The target is a bacterial YdhG-like domain-containing protein.

Target sequence: MPGWKRQIGQRIDAIVTRVCPDVQKAVKWNTPLYGKEDGRFFAMYCYRNYVQLTFLRGTSLTPVPPVSSKMEGTRYVHIRENDVLDEALIADWIVQASRLPGVKL

Starting nanobody (VHH), numbered sequentially along the chain: EVQLVESGGGLVQPGGSLTLSCAASGFTFSTSAMAWYRQAPGKKRELVAFISSDGVTVYMDSVKGRFTISRDNAKNSVYLQMNSLRAEDTAVYYCAAVDSEKGRTSWGQGTLVTVSS

Folding the sequences together gives this model.
Amino acid sequence: MPGWKRQIGQRIDAIVTRVCPDVQKAVKWNTPLYGKEDGRFFAMYCYRNYVQLTFLRGTSLTPVPPVSSKMEGTRYVHIRENDVLDEALIADWIVQASRLPGVKL
Amino acid sequence: EVQLVESGGGLVQPGGSLTLSCAASGFTFSTSAMAWYRQAPGKKRELVAFISSDGVTVYMDSVKGRFTISRDNAKNSVYLQMNSLRAEDTAVYYCAAVDSEKGRTSWGQGTLVTVSS
């Protein structure tokens, strides 16, 4: 994995952990999943050319993350090597997402 | 138009304290998340502290316990109390607002904090 994807993943993981100190982390299908007692709210996956952030109830966030999904309610953010990372927006999305009902996966 | 005006930067000795202030206008402050970033010479800009519209805070590990972010919705202001300052805290500090209407973060001009003997 290129170092830029690892750096992004570490930064996002740190934000999730700081927002939700009691977050439950798991790896399923080689994908880090983040959740609470009632289910998951966030995930990350490294594709060849981008890191995908998954907000399982993304359509309930303000603003709605830009990338649509076939899964109802789910939205994505795609982070590419040369993108400026908007950590404050991501942190705000994670705060909102952590307060929504979880999704059983 | 979003305007963010930082103040309170300056020169301080190691172990000292400073309070940074940011006056905000041009958006609905009470429903917006706010943050402080910093950029040291030759380094990438990094998130220092974040506060959600309803008061959830996030801190960079190296500042946790030393820095406190707070907001005053009546004054449209966000603050960063910096205690036990170290040389590595030297940077330009930027106030930032999450603009939920446009889905992006707005920035102030920055205020310089120098920690040196």

All structures and binding outcomes described here come from computation rather than experiment.

## Variant 1: R104->D

In the starting binder, R104 of CDR3 grazed the target's loop residue D86. Given R104->D, the variant was expected to fall far short of the starting design in binding. It had no reliable pose on the target and was set aside. Putting one carboxylate near another may have turned a mild attraction into repulsion.

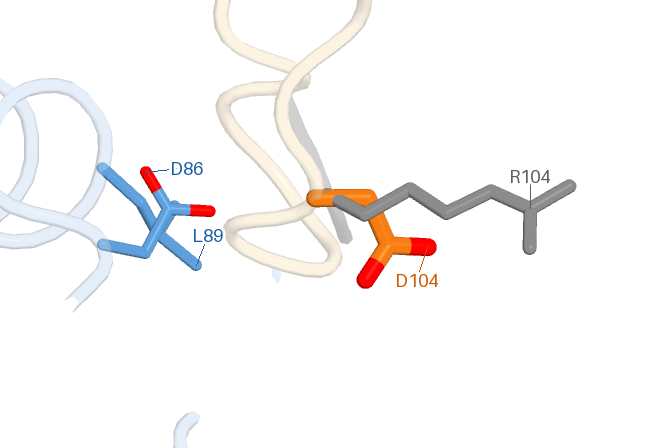
R104->D laid onto the earlier pose near target D86 and L89, with the old side chain gray, the new one orange and target residues blue. Each close-up shows one of several predicted models, with close polar atoms joined by dashes; some don't hold up in repeat predictions, and the text doesn't count them.

## Variant 2: F50->Q

The ring of F50 in CDR2 lay against A88, A91 and D92 on a target helix. The binder with F50->Q was predicted to be a far weaker hit than the starting design. It could not be placed with confidence, so F50 stayed. A flexible, polar glutamine was probably a poor cover for the nonpolar patch formed by the two alanines.

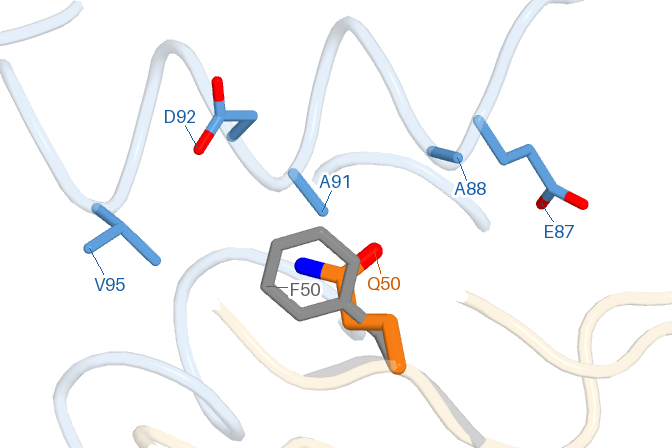
F50->Q laid onto the earlier pose, with target E87, A88, A91, D92 and V95.

## Variant 3: S52->V/V56->D

Two CDR2 residues met target V95: S52 brushed it, and V56 rested against it. The pair S52->V/V56->D was flagged for a large predicted loss of affinity. No dependable pose emerged, and neither replacement was kept. A charged aspartate beside a hydrophobic valine is a plausible cause, but its effect could not be separated from that of the branched side chain at position 52.

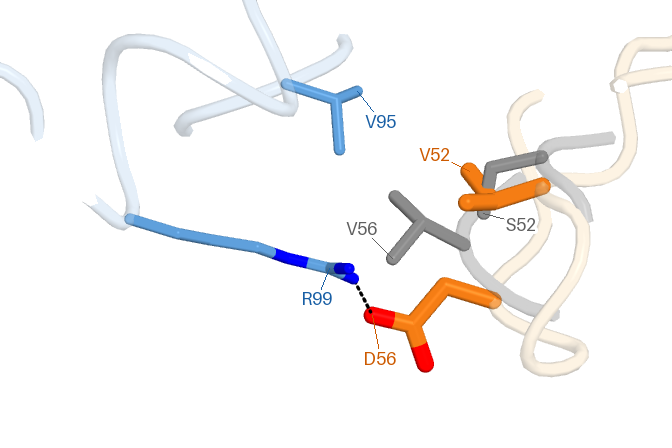
S52->V/V56->D, with target V95 and R99.

## Variant 4: V98->Y

V98 in CDR3 nestled against target A88 and L89. Placed in the starting design, V98->Y seemed highly unfavorable to modelled binding. The variant lacked a convincing pose, and valine was retained. A space that suited a compact aliphatic side chain may have been too tight for a phenol ring.

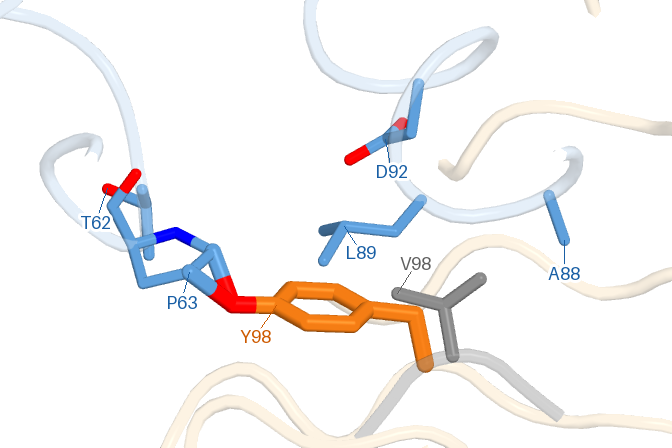
V98->Y, with target T62, P63, A88, L89 and D92.

## Variant 5: G103->S

G103 in CDR3 made only glancing contact with target P63 and L89. Following G103->S, the binder was predicted to bind about as strongly as before. Serine settled against target P63, but this small contact apparently added little, and glycine was kept.

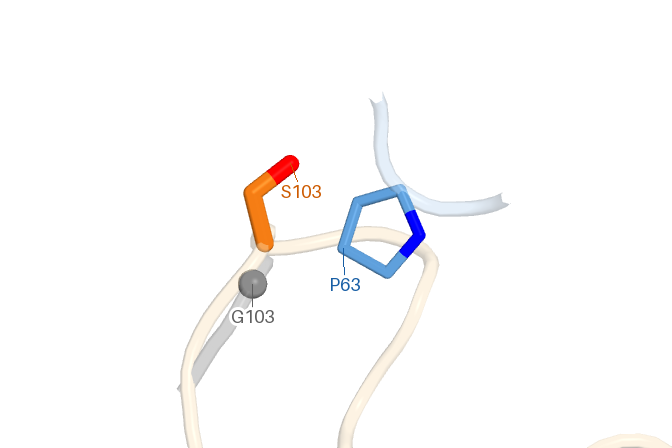
G103->S beside target P63.

## Variant 6: A33->D

The methyl group of A33 in CDR1 sat against target D92. Following A33->D, the modelled complex showed severely impaired binding. With no trustworthy pose, the replacement was dropped. It would have brought two negative charges together, which probably explains the loss.

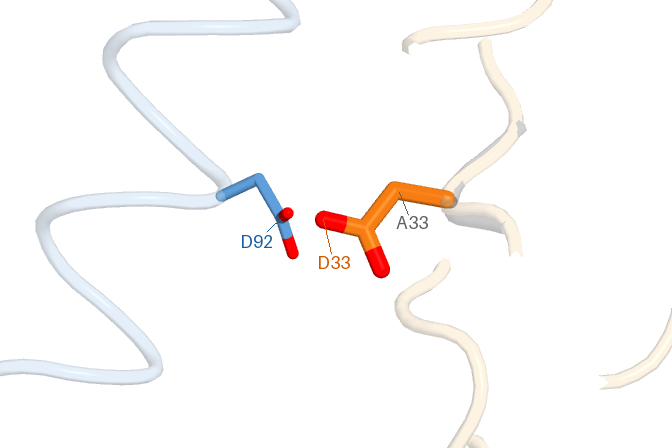
A33->D laid onto the earlier pose beside target D92.

## Variant 7: G103->I

Binder G103, at the fringe of target P63 and L89, next received a larger, hydrophobic side chain. Given G103->I, the variant was expected to roughly equal the starting design in binding. Isoleucine reached target P63 and W93 but was not carried forward. Together with the serine result, this suggests a tolerant position where extra contact need not bring extra affinity.

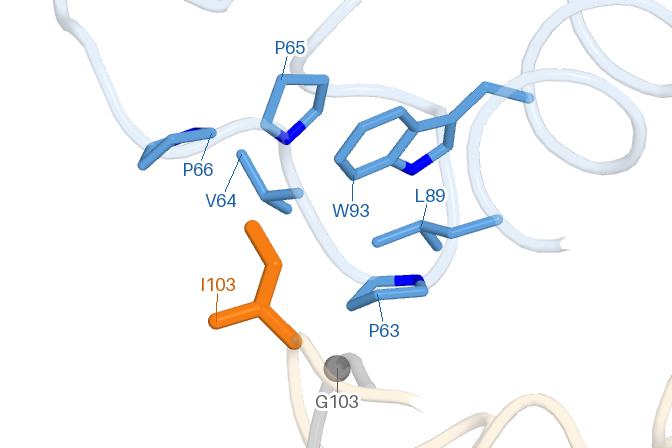
G103->I, with target P63, V64, P65, P66, L89 and W93.

## Variant 8: S100->R

S100 in CDR3 only skimmed the target loop at T62 and P63. The binder with S100->R was a stronger predicted hit than the starting design and became the best design so far. Arginine lay along target T62, P63 and Q96 and formed a salt bridge with D92. Its length probably let it contact the loop while delivering a polar group to the helix, beyond the reach of serine.

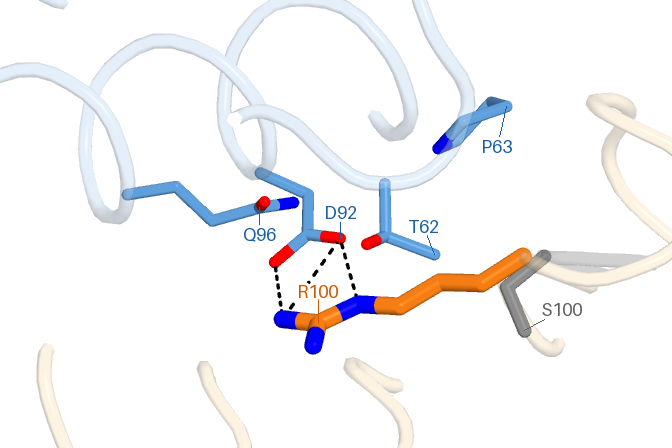
S100->R, with target T62, P63, D92 and Q96.

## Variant 9: R100->Q

The binder's new R100 touched target T62, P63 and Q96 and paired with D92. R100->Q registered as making little difference to predicted affinity. Glutamine kept the loop contacts and hydrogen-bonded to D92, although the Q96 contact disappeared and binder V98 no longer rested on D92. A long side chain able to donate a hydrogen bond therefore seemed sufficient, even without a charge. R100 remained in place.

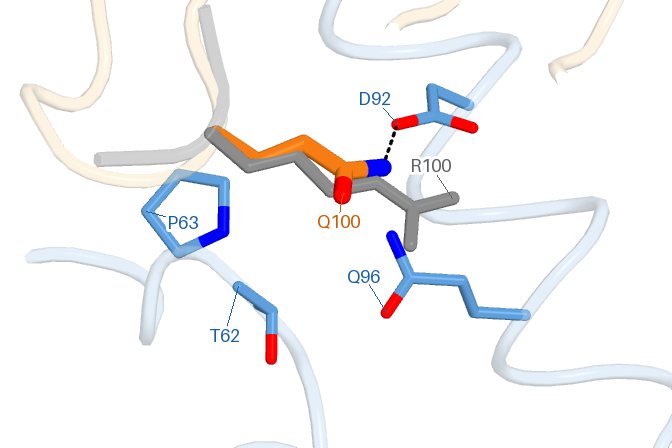
R100->Q, with target T62, P63, D92 and Q96.

## Variant 10: Y59->L

In the best design so far, Y59 of CDR2 had only marginal contact with target R18. Y59->L appeared inconsequential for computed binding and was not adopted. Leucine formed a hydrogen bond to R18 through its backbone, an interaction that requires no particular side chain. The tyrosine ring was apparently contributing little.

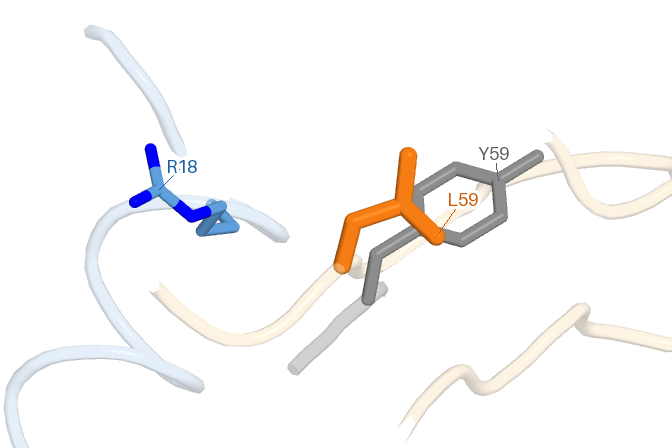
Y59->L beside target R18.

## Variant 11: V58->I

V58 in CDR2 leaned on R18 in a helix near the target's N terminus. Following V58->I, the binder was expected to hold the target about as tightly as before. Isoleucine kept that contact and extended to target V19. One additional carbon probably changed too little to matter, and valine stayed.

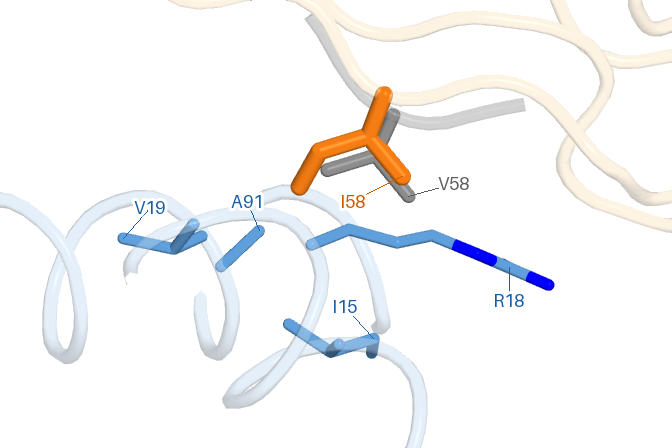
V58->I, with target I15, R18, V19 and A91.

## Variant 12: V58->F

Binder V58, still resting on target R18, was then exchanged for an aromatic residue. Following V58->F, the complex showed essentially unchanged predicted binding. The ring touched target I15, R18 and A91, and binder T105 gained a backbone hydrogen bond to target D86. The site seemed to accept hydrophobic side chains of several sizes without rewarding bulk, and V58 was again retained.

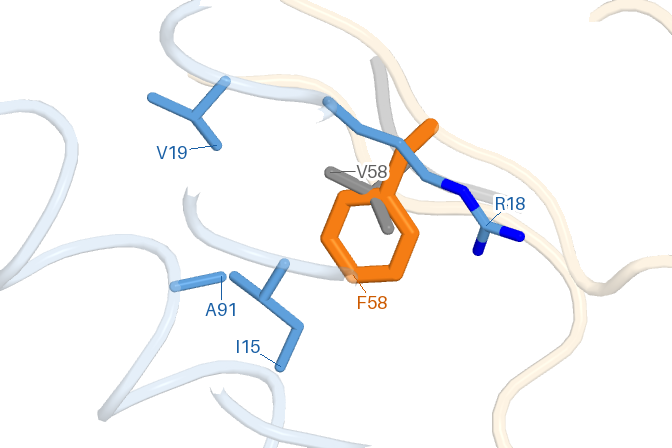
V58->F, with target I15, R18, V19 and A91.

## Variant 13: Y59->E

Binder Y59, in light contact with target R18, was replaced by an acidic residue. Given Y59->E, the variant was expected to surpass the best design so far, and it was carried forward. E59 made a backbone hydrogen bond to R18. In the binder's framework, E46 gained a salt bridge, L47 a backbone hydrogen bond and M60 a packing contact, all with target R11, while binder V56 drew away from target V19.

Leucine had made the same backbone bond without benefit, so that bond alone is an unlikely explanation. More plausibly, a negative charge suited the helix bearing R11 and R18 and helped the framework settle against it.

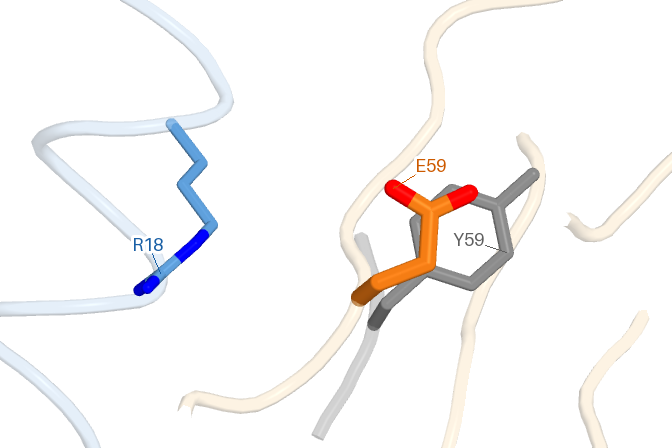
Y59->E beside target R18.

## Variant 14: V56->I/R100->F

Binder V56 now only brushed target V19 and R99, whereas R100 contacted target T62, P63 and Q96 and bridged to D92. The binder with V56->I/R100->F was a much weaker predicted hit and was discarded. I56 grazed target V95 and R99, and F100 retained only T62. Binder E46 and L47 lost their bonds to target R11, and S52 its packing against target V95. Removing the polar partner of D92 is a likely contributor, although neither replacement was tested alone.

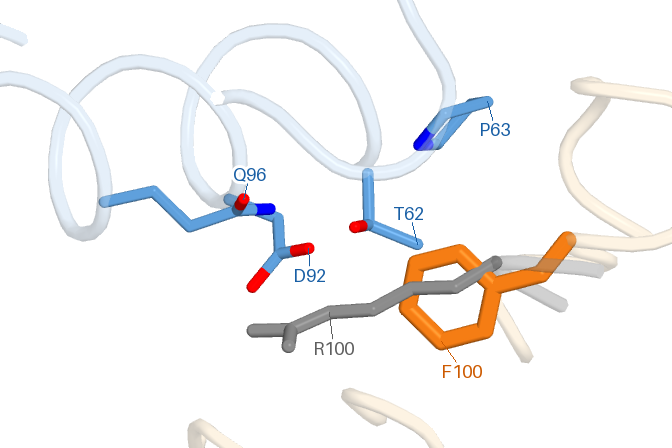
R100->F, with target T62, P63, D92 and Q96.

## Variant 15: S52->Q

By this stage, S52 of CDR2 sat against target V95. Placed in the best design so far, S52->Q seemed unfavorable to predicted binding and was not kept. Glutamine hydrogen-bonded to target D92, but binder A33 lost its contact with D92, F50 with target V95, and M60 with target R11. New contacts from binder Y37, V58 and M60 to target E87, V19 and A14, respectively, did not compensate. The longer side chain may have gained its hydrogen bond by crowding its neighbors.

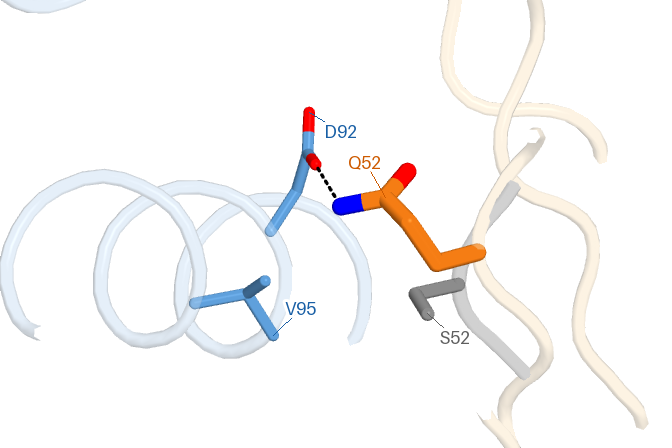
S52->Q, with target D92 and V95.

## Variant 16: S52->G/R100->S

This variant shortened both binder S52, which touched target V95, and R100, which spanned target T62, P63, D92 and Q96. S52->G/R100->S was flagged for a large drop in computed affinity and was rejected. Glycine made no lasting target contact, and serine merely skimmed T62 and P63. Binder Y37, V56 and V58 picked up target E87, V95 and V19, respectively, while M60 left target R11. Undoing the earlier gain at position 100 probably mattered, but the glycine may also have contributed.

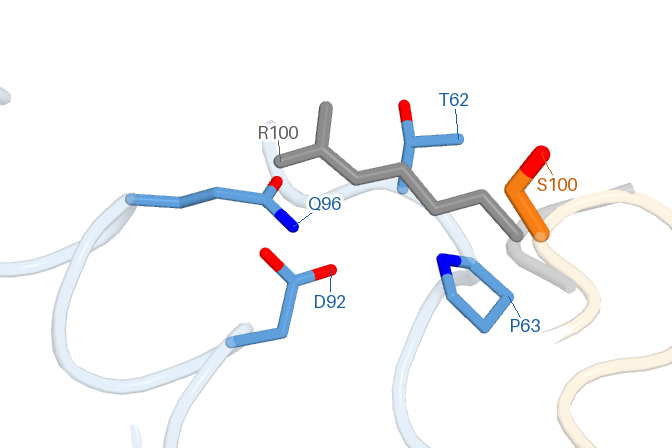
R100->S, with target T62, P63, D92 and Q96.

## Variant 17: A33->S/T57->I

A33 in CDR1 rested on target D92, and T57 in CDR2 lay just within reach of target R18. Following A33->S/T57->I, the binder was predicted to bind more strongly, and both replacements were carried forward. S33 preserved the packing and added a hydrogen bond to D92. I57 remained peripheral to R18, while binder V56 closed onto target V19 and V95. A small hydroxyl donor suits a neighboring carboxylate, but isoleucine may have helped by adjusting CDR2, so the credit belongs to the pair.

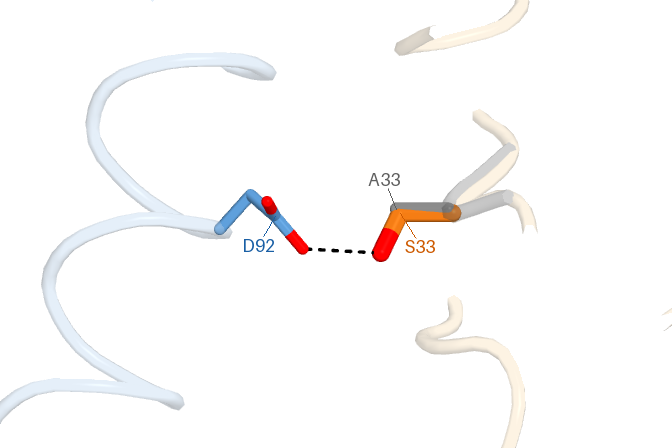
A33->S beside target D92.

## Variant 18: F50->P

Binder F50 now covered target A88, A91, D92 and V95. Following F50->P, the modelled complex showed greatly impaired binding. No reliable pose was found, and phenylalanine stayed. As with glutamine, losing the broad nonpolar ring was probably costly, and proline may also have distorted the binder's strand.

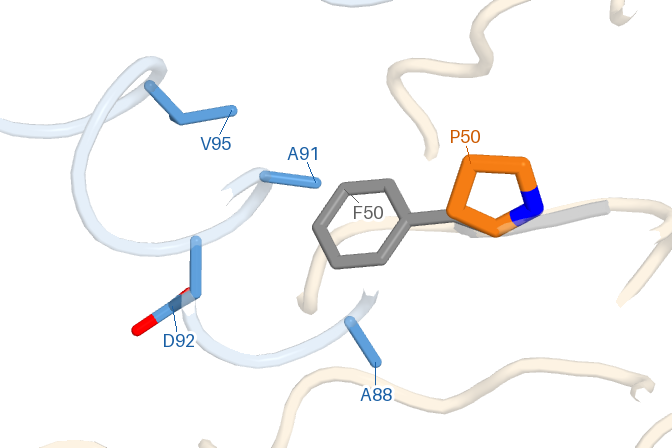
F50->P laid onto the earlier pose, with target A88, A91, D92 and V95.

## The final design and the target's preferences

The best design overall was variant 17, which carried A33->S/T57->I/Y59->E/S100->R relative to the start. It was predicted to bind far better than the starting design, with a confidently modelled interface.

Final sequence: EVQLVESGGGLVQPGGSLTLSCAASGFTFSTSSMAWYRQAPGKKRELVAFISSDGVIVEMDSVKGRFTISRDNAKNSVYLQMNSLRAEDTAVYYCAAVDREKGRTSWGQGTLVTVSS

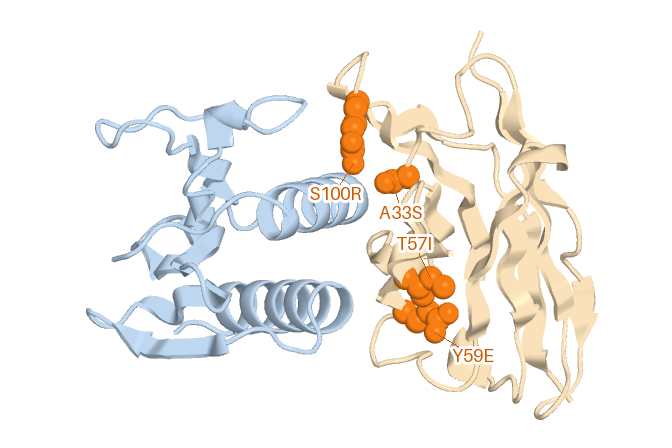
The final complex, with the target pale blue, the binder pale orange and side chains that differ from the start shown as orange spheres.

The predictions favor a binder that covers the target helix from E87 to R99 with well-fitted nonpolar side chains: an aromatic ring at binder position 50 and compact valines at 56 and 98. Target D92 is best met by hydrogen-bond donors, with a long arginine or glutamine at binder position 100 and, less certainly, serine at 33, which was tested only alongside I57. Binder Y37, L47, D54 and T105 supply further polar contacts to this helix and the adjoining D86, although they were never varied.

Toward the target helix bearing R11 and R18, the predictions favor acidic residues. Binder E46 and D61 form the salt bridges, and glutamate is preferred at 59, though it has no steady contact in the final model. Binder position 58 accepts several hydrophobic sizes, and 103 tolerates serine or isoleucine without gain.

The predictions argue against aspartate at binder position 33 or 104, near the target's own acids, and against losing the ring at 50 or adding bulk at 52 or 98. Paired replacements also cast doubt on a charge at 56 and on any side chain at 100 that cannot make a polar contact with target D92.